Tuning a helical minibinder against a DUF2267 protein

The target is a DUF2267 domain-containing protein from Halobacteriales, possibly a single domain of it: MTDNDSRDRGILTPADRAFLRGDATHESDQSAYDARYRIRKRLRDAVLDLALLFERMEPRDRDRVFADEALDEPLVDALAFFYLGVGAGDRSRKATFLEAIYRAERRRADGECHVSATFEVERTAAAVDDALAKIAEGAYQELSEEELRAFAHYCGERGDVLDDLR

The starting design is an 82-residue minibinder: SNLSREEIQEKLRELEEMIERIEEEAEAAGGTKFDPEAQREFFERAFELMRILQEQGSAEAKAGEREALAIMKEFRDMLAKQ

Here is the predicted structure of the unmutated complex.
């Protein structure tokens, strides 16, 4: 175990984590290729294990794990990672997540219930441009919630954007 | 550079204190307008904090991003009520 990672092995080994962080040195391109190959195999097995946990894990044990607030942000990232990965096959991201919600809500209800869920994803480049114009004019009260969020993300992608507004 | 958990919380507290000062100054002036320069300073500082936290990317930094966004939304809502 390196000083960079005090956690025991989960899905990834400490060496896997060091590789992904860029902390590991590899002797060759083949060694880096082998590391990526192992990580892919571990991810596949982890997904199959998660399906088994969904089916068989005692609810009280599951809830005890997820009650840990340290998992709040990692859970969002894990769901985002799966959302990206679902689209790699012939699967609809929306349909897969809605089916997951349906299965989970039926389990929570311990029986039949009406489940109605939907979500919508809108992608528009105009939100950042609109936010820039409003910010340049000092019209902060005109920013929509989507514009505020979009501009905050845009700042992270371009470190010099705030300097340009001065 | 990486901010510690304590440093992130201090930066977030500073943003909240800025809002409080802006409200107090507006109320003292009759409650009509928030100072435009103070608004600019708040959002510039808030967006700079967002940039730093996004670059850092740790779990603590991501939690800080969500809180900073919530603070910005709170102030935006206050401005919209004028």
């Amino acid at each position: 175990m390196t000083d960079n990672d005090s956690r025991d092995r989960g899905i990834l080994t400490p060496a896997d984590r060091a590789f992904l962080r860029g902390d590991a040195t590899h002797e060759s391109d083949q060694s880096a290729y082998d590391a990526r190959y192992r990580i892919r195999k571990r991810l596949r097995d982890a997904v199959l294990d998660l399906a088994l946990l969904f089916e068989r894990m005692e609810p009280r044990d599951r809830d005890r794990v997820f009650a840990d607030e340290a998992l709040d942000e990692p859970l969002v990232d894990a769901l985002a990672f799966f959302y990206l990965g679902v689209g790699a096959g012939d699967r609809s991201r929306k349909a897969t997540f809605l089916e997951a919600i349906y299965r989970a809500e039926r389990r929570r209800a311990d029986g039949e219930c009406h489940v109605s869920a939907t979500f919508e994803v809108e992608r528009t480049a105009a939100a950042v441009d609109d936010a820039l114009a409003k910010i340049a004019e000092g019209a902060y009260q005109e920013l929509s919630e989507e514009e505020l969020r979009a501009f905050a993300h845009y700042c992270g992608e371009r470190g010099d954007v705030l300097d340009d507004l001065r | 550079s990486n901010l510690s958990r304590e440093e992130i919380q201090e930066k977030l507290r500073e943003l909240e204190e800025m809002i409080e000062r802006i409200e107090e100054e507006a109320e003292a002036a009759g409650g009509t307008k928030f100072d435009p320069e103070a608004q600019r300073e708040f959002f510039e500082r808030a967006f700079e904090l967002m940039r730093i936290l996004q670059e850092q990317g740790s779990a603590e930094a991501k939690a800080g991003e969500r809180e900073a966004l919530a603070i910005m939304k709170e102030f935006r809502d206050m401005l919209a009520k004028q």

The site lies near the target's C-terminus. It is mostly helical, with a hydrophobic patch formed by I135, L148, F151, A152, L162 and L165, and with Y140, Q141, E145, R149, H153 and R166 around it. The binder meets it with its second and third helices. From helix 2, F47 reaches into the patch and F43 rests against target Y140. From helix 3, L69 and M72 cover target L148, while K62 and R66 form salt bridges with a separate acidic spot, target D77 and E73.

Structures and effects alike are computed, from comparisons of predicted interfaces, and none is measured. Each variant is built on the best design so far, the parent, and is judged against it. Mutations always refer to the binder.

We begin with L69F/L79A, which is predicted to be tolerated, ranking about level with the parent. On helix 3, the phenylalanine keeps the leucine's contacts with target L148 and R149 and adds E145, while the alanine gives up target Y140 and only grazes Q141. A gain and a loss may cancel, or neither may matter much. The parent stays.

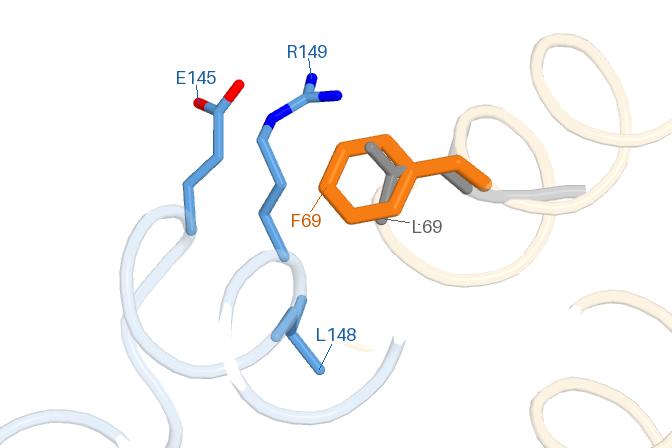
L69F beside target E145, L148 and R149, with the old side chain in gray, the new one in orange and target residues in blue. In every panel, a dashed line is a polar contact in that particular model; the text follows the consensus of the predictions, so the two can differ.

E48G/R76M ranks lower. In the parent, binder R76 lies against target Q141 and hydrogen-bonds to the backbone of L143, whereas E48 only brushes target L162. The variant cannot be placed reliably on the target, so we have no new contacts to read. Methionine cannot make that side-chain hydrogen bond, and glycine may loosen helix 2; either could be responsible.

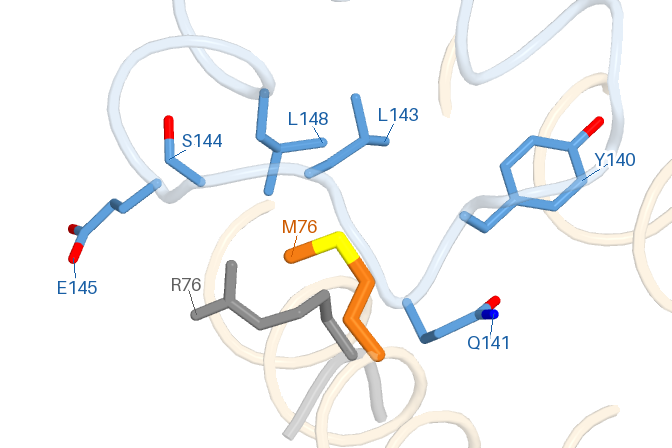
R76M with target Y140, Q141, L143, S144, E145 and L148.

With K73M, predicted affinity rises. The lysine on helix 3 forms a salt bridge with target E145. Methionine gives up the charge but stays against E145 and also reaches L148 and R149, and nearby binder R76 picks up target S144 and L148. This mutation comes alone, so we can infer that a flexible nonpolar chain serves better here than the ion pair. M73 is carried forward.

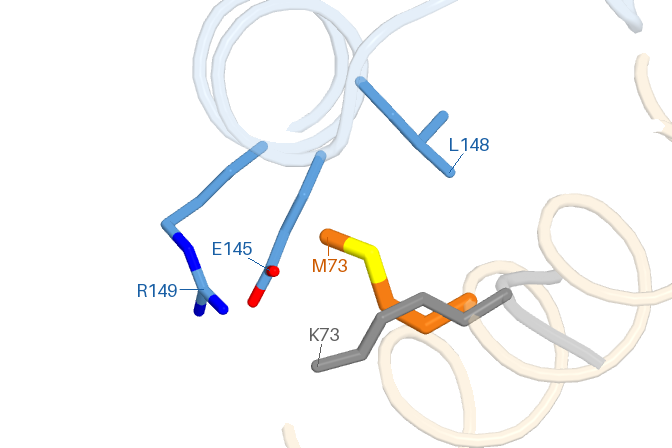
K73M with target E145, L148 and R149.

For F43Y/Q54F, predicted binding is weaker. Tyrosine keeps the phenylalanine's partners, target Y140 and L148. Further along helix 2, the glutamine's hydrogen bonds to the backbone of target A152 and G156 give way to a ring lying against G156 and E157. The lost bonds, the bulk beside an acidic residue or the new hydroxyl at 43 could each carry a cost.

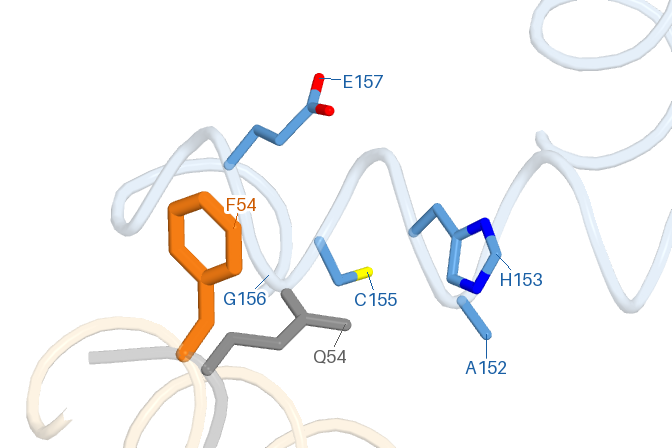
Q54F with target A152, H153, C155, G156 and E157.

The predicted effect of R66Y/A80L is negative. The arginine's salt bridge to target E73 disappears, and the tyrosine finds no lasting partner. Leucine at the end of helix 3 makes fuller contact with target Q141 than alanine does, but helix 2 loses contacts with target C155, G156 and L162. One reading is that the added bulk shifts how the binder sits.

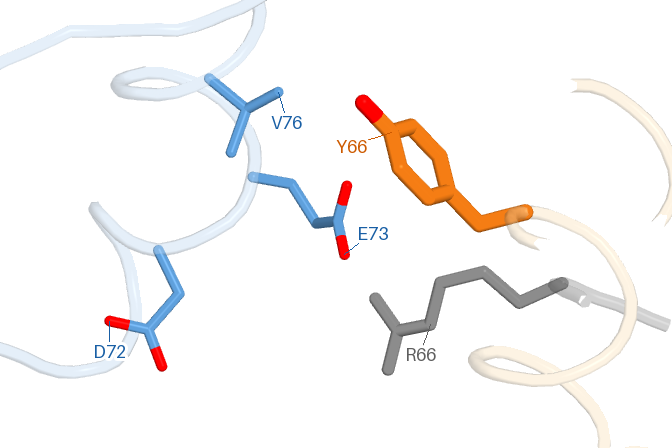
R66Y with target D72, E73 and V76.

E48D/M73P is predicted to be damaging. In this parent, binder E48 pairs with target R166, and M73 covers target E145, L148 and R149. The variant's position on the target is uncertain. Proline is the natural suspect, since it interrupts a helix's backbone hydrogen bonds, though the shorter aspartate may also struggle to reach R166.

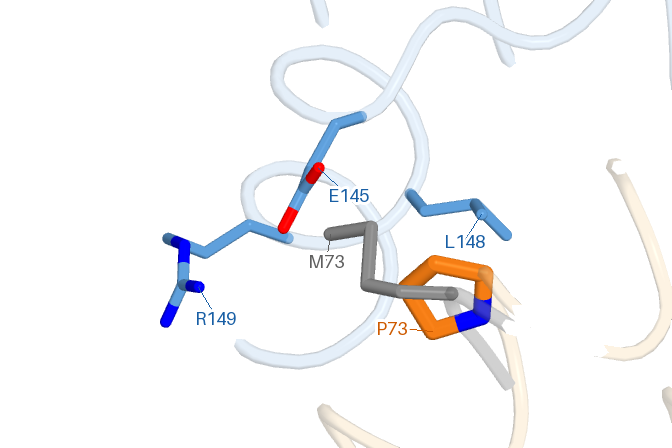
M73P with target E145, L148 and R149.

F43W/M73H ranks below the parent, and the model settles on no trustworthy complex. Both positions touch target L148 in the parent. Tryptophan may be too large for the space beside target Y140, and histidine is more polar and less pliable than methionine, but we cannot separate the two effects.

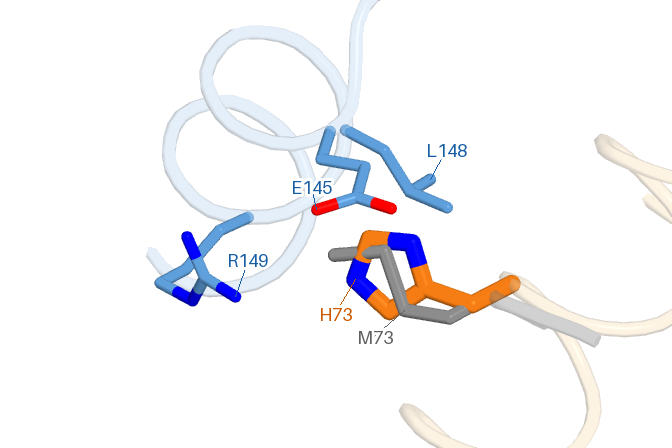
M73H with target E145, L148 and R149.

With F43R/E48N, predicted affinity falls sharply. A charge replaces the ring that lies against target Y140 and L148, and a neutral amide replaces the acid that pairs with target R166. No dependable structure emerges, but both mutations plausibly remove well-matched chemistry from helix 2.

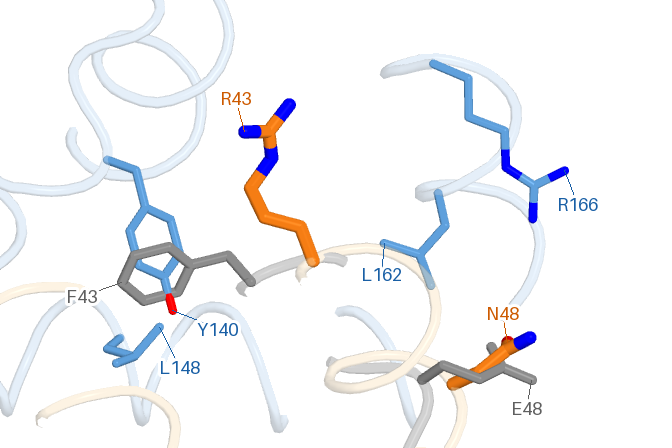
F43R and E48N with target Y140, L148, L162 and R166.

K11R/E44F is predicted to be advantageous. Position 11, on helix 1, makes no consistent contact with the target as either residue. On helix 2, the glutamate only skims target L165 and R166, whereas phenylalanine settles against I135, L162, L165 and R166. The likely explanation is that the ring covers hydrophobic surface that the acid leaves unused. Both mutations enter the parent.

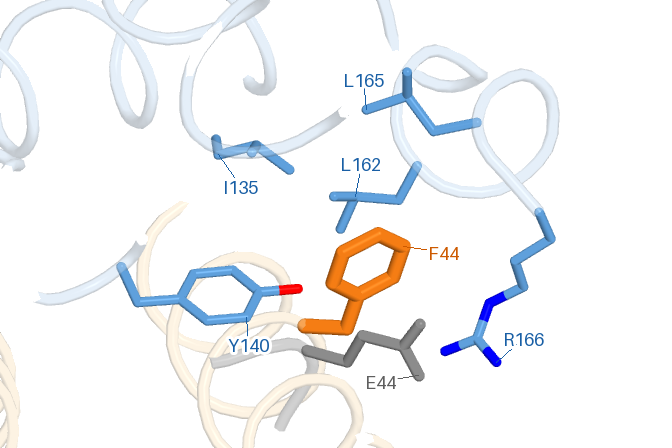
E44F with target I135, Y140, L162, L165 and R166.

Next comes E14R/F44E, and its predicted effect is negative. Position 14 is also on helix 1 and away from the target. The restored glutamate loses target I135 and L162 and again just skims L165 and R166. Since R11 is still present, this reversal supports the ring at 44 as the source of the previous gain. The parent keeps F44.

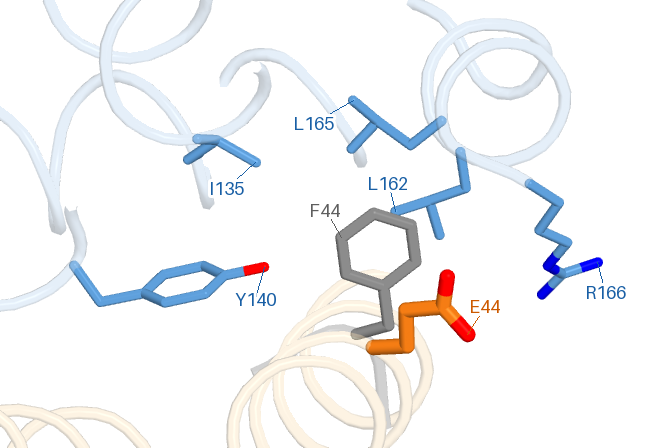
F44E with target I135, Y140, L162, L165 and R166.

For E48K/R76S, predicted binding is much weaker, and no convincing arrangement of the two chains is found. Serine is probably too short to reproduce the arginine's contact with target Q141 and its bond to the L143 backbone. Lysine at 48 may also be unwelcome near target R166. Both replacements of R76 have now accompanied a loss, though each time with a mutation at 48.

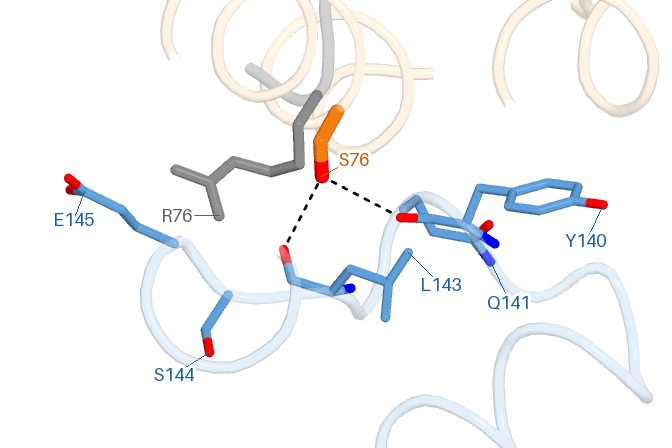
R76S with target Y140, Q141, L143, S144 and E145.

R51G/K62R ranks higher. The arginine on helix 2 lies against target C155 and G156, and the glycine that replaces it has only slight contact with A152 and G156. On helix 3, R62 keeps the lysine's salt bridge to target D77. Binder Q54 gains contact with target H153, so removing a long side chain may let the helices settle differently, but the contacts offer no clear explanation. Both mutations are kept.

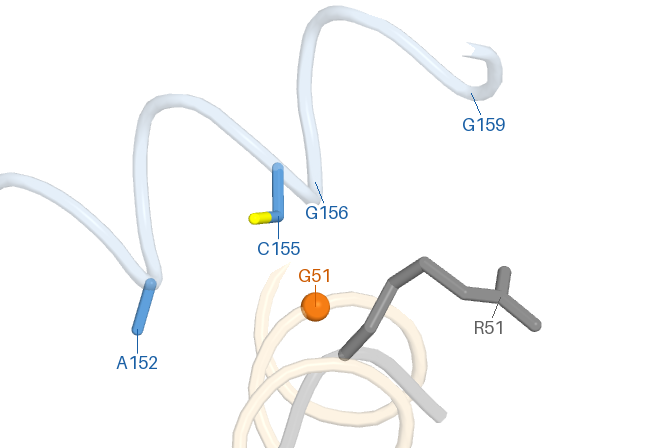
R51G with target A152, C155, G156 and G159.

Predicted affinity rises with M50T/Q54A. Threonine retains the methionine's contact with target A152, and alanine stays against target H153 while giving up the glutamine's hydrogen bond to it. Binder E55 now reaches target G156 and E157, despite the like charge of E157. Smaller side chains may allow this stretch of helix 2 to approach more closely, which would also fit the lower rank of the variant with phenylalanine at 54. The pair joins the parent.

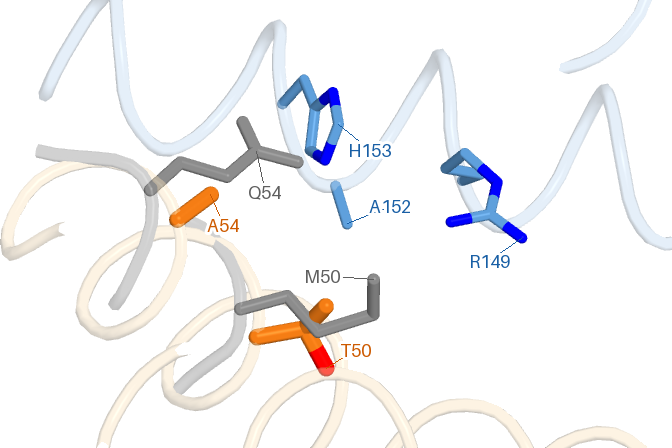
Q54A and M50T with target R149, A152 and H153.

The predicted effect of R66H/M78K is positive. Neither new residue on helix 3 holds a contact with the target. The salt bridge from position 66 to target E73 is lost, as is the one from binder R62 to target D77, and the contacts do not account for the gain. They do suggest that the acidic spot is dispensable, so the lost bridge alone is a poor explanation for R66Y/A80L. Both mutations are carried forward.

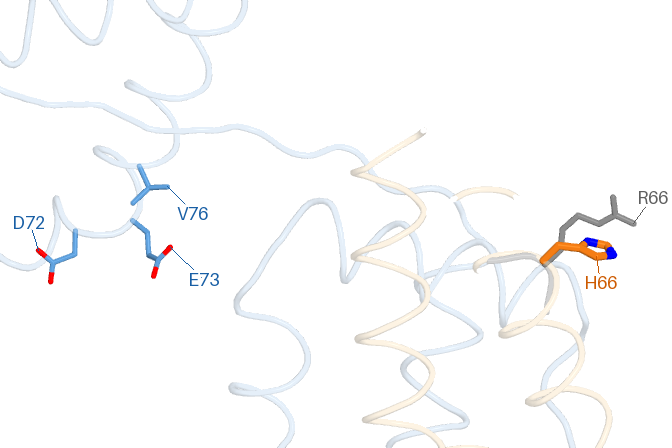
R66H with target D72, E73 and V76.

F47Y/E48Y ranks far lower. Binder F47 sits among target I135, L148, F151, A152 and L162. Tyrosine keeps part of that packing and hydrogen-bonds to the L148 backbone, but loses I135. Y48 rests against target L162 and hydrogen-bonds to D163, while binder T50, A54 and E55 lose contacts along the target helix. Accommodating a hydroxyl in the hydrophobic patch may displace helix 2, although Y48 could share the responsibility.

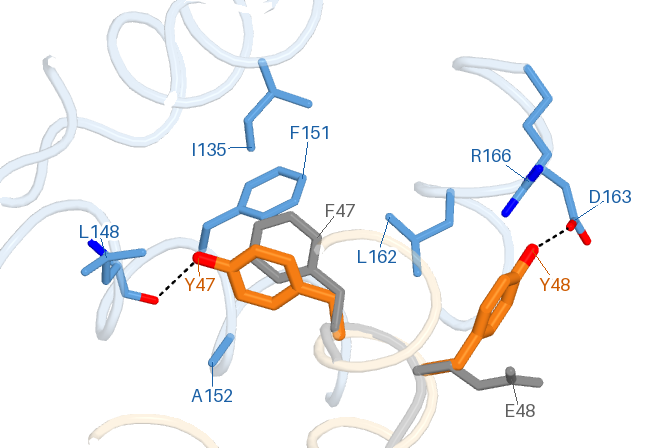
F47Y and E48Y with target I135, L148, F151, A152, L162, D163 and R166, the old binder overlaid on the new pose.

F47H, on its own, is predicted to be severely damaging. Histidine hydrogen-bonds to the backbone of target F151 and still touches L162, but loses I135, L148 and A152. Binder A54 and E55 again lose contacts with target H153 and G156. Here the effect belongs to position 47, and it suggests that a hydrogen bond is a poor exchange for a nonpolar ring filling this patch.

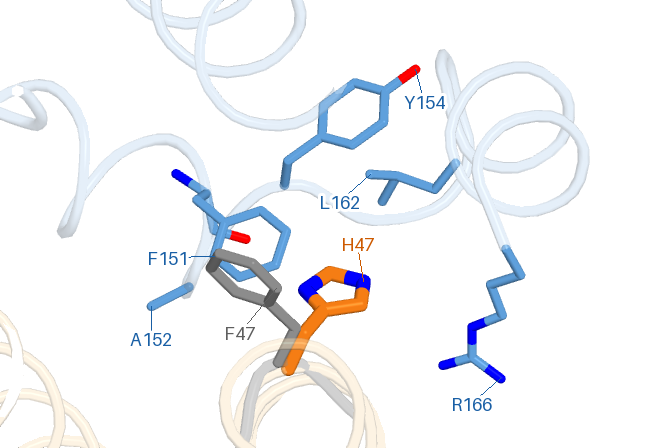
F47H with target F151, A152, Y154, L162 and R166, the old binder overlaid on the new pose.

With E55K/L79N, predicted binding is far weaker. Lysine removes the like-charge pairing with target E157, but forms no salt bridge and keeps only a glancing contact with G156. Binder T50 also loses target A152. Asparagine at 79, like leucine, hardly meets target Y140 and Q141, though it favors helices less. These changes do not fully explain so large a drop, and the parent is unchanged.

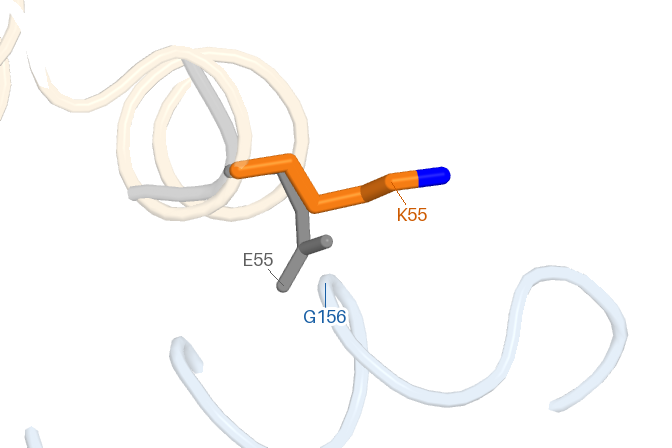
E55K with target G156, the old binder overlaid on the new pose.

The best design is therefore the one reached with R66H/M78K. It carries K11R/E44F/M50T/R51G/Q54A/K62R/R66H/K73M/M78K, ranks far above the start and has a confidently predicted interface.

Its sequence is: SNLSREEIQERLRELEEMIERIEEEAEAAGGTKFDPEAQREFFFRAFELTGILAEQGSAEARAGEHEALAIMMEFRDKLAKQ

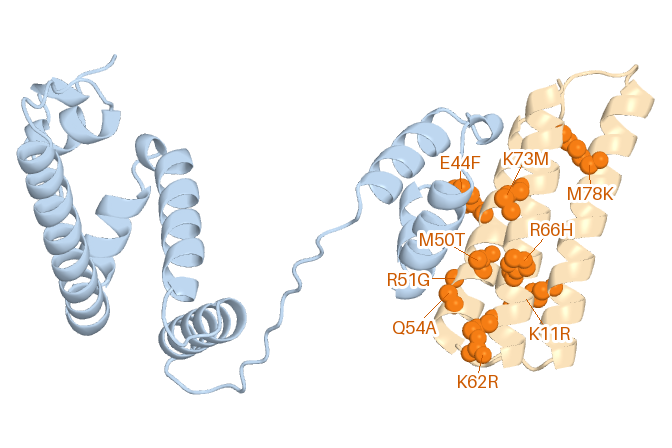
The final complex, with the target in pale blue, the binder in pale orange and side chains that differ from the start as orange spheres.

What, then, does this target want? The predictions favor nonpolar rings along binder helix 2: F47 in the patch formed by target I135, L148, F151, A152 and L162, F44 against target L162 and L165, and F43 against target Y140. Further along, they favor small residues at binder positions 50, 51 and 54, facing the target from A152 to G156, although these were changed only in pairs. On helix 3, they favor methionine over lysine at 73, beside target E145, with L69 and M72 covering target L148 and R76 bonding to the backbone of target L143.

The clearest things to avoid are a polar ring at binder position 47 and a return to glutamate at 44. Every variant that replaces binder F43, E48 or R76 also ranks lower, as do those with proline or histidine at 73, but always with a second mutation present. Charge matching is an unreliable guide here: the predictions favor a design that gives up the salt bridges to target E73, D77 and E145, leaves binder E55 next to target E157, and covers more of the hydrophobic patch.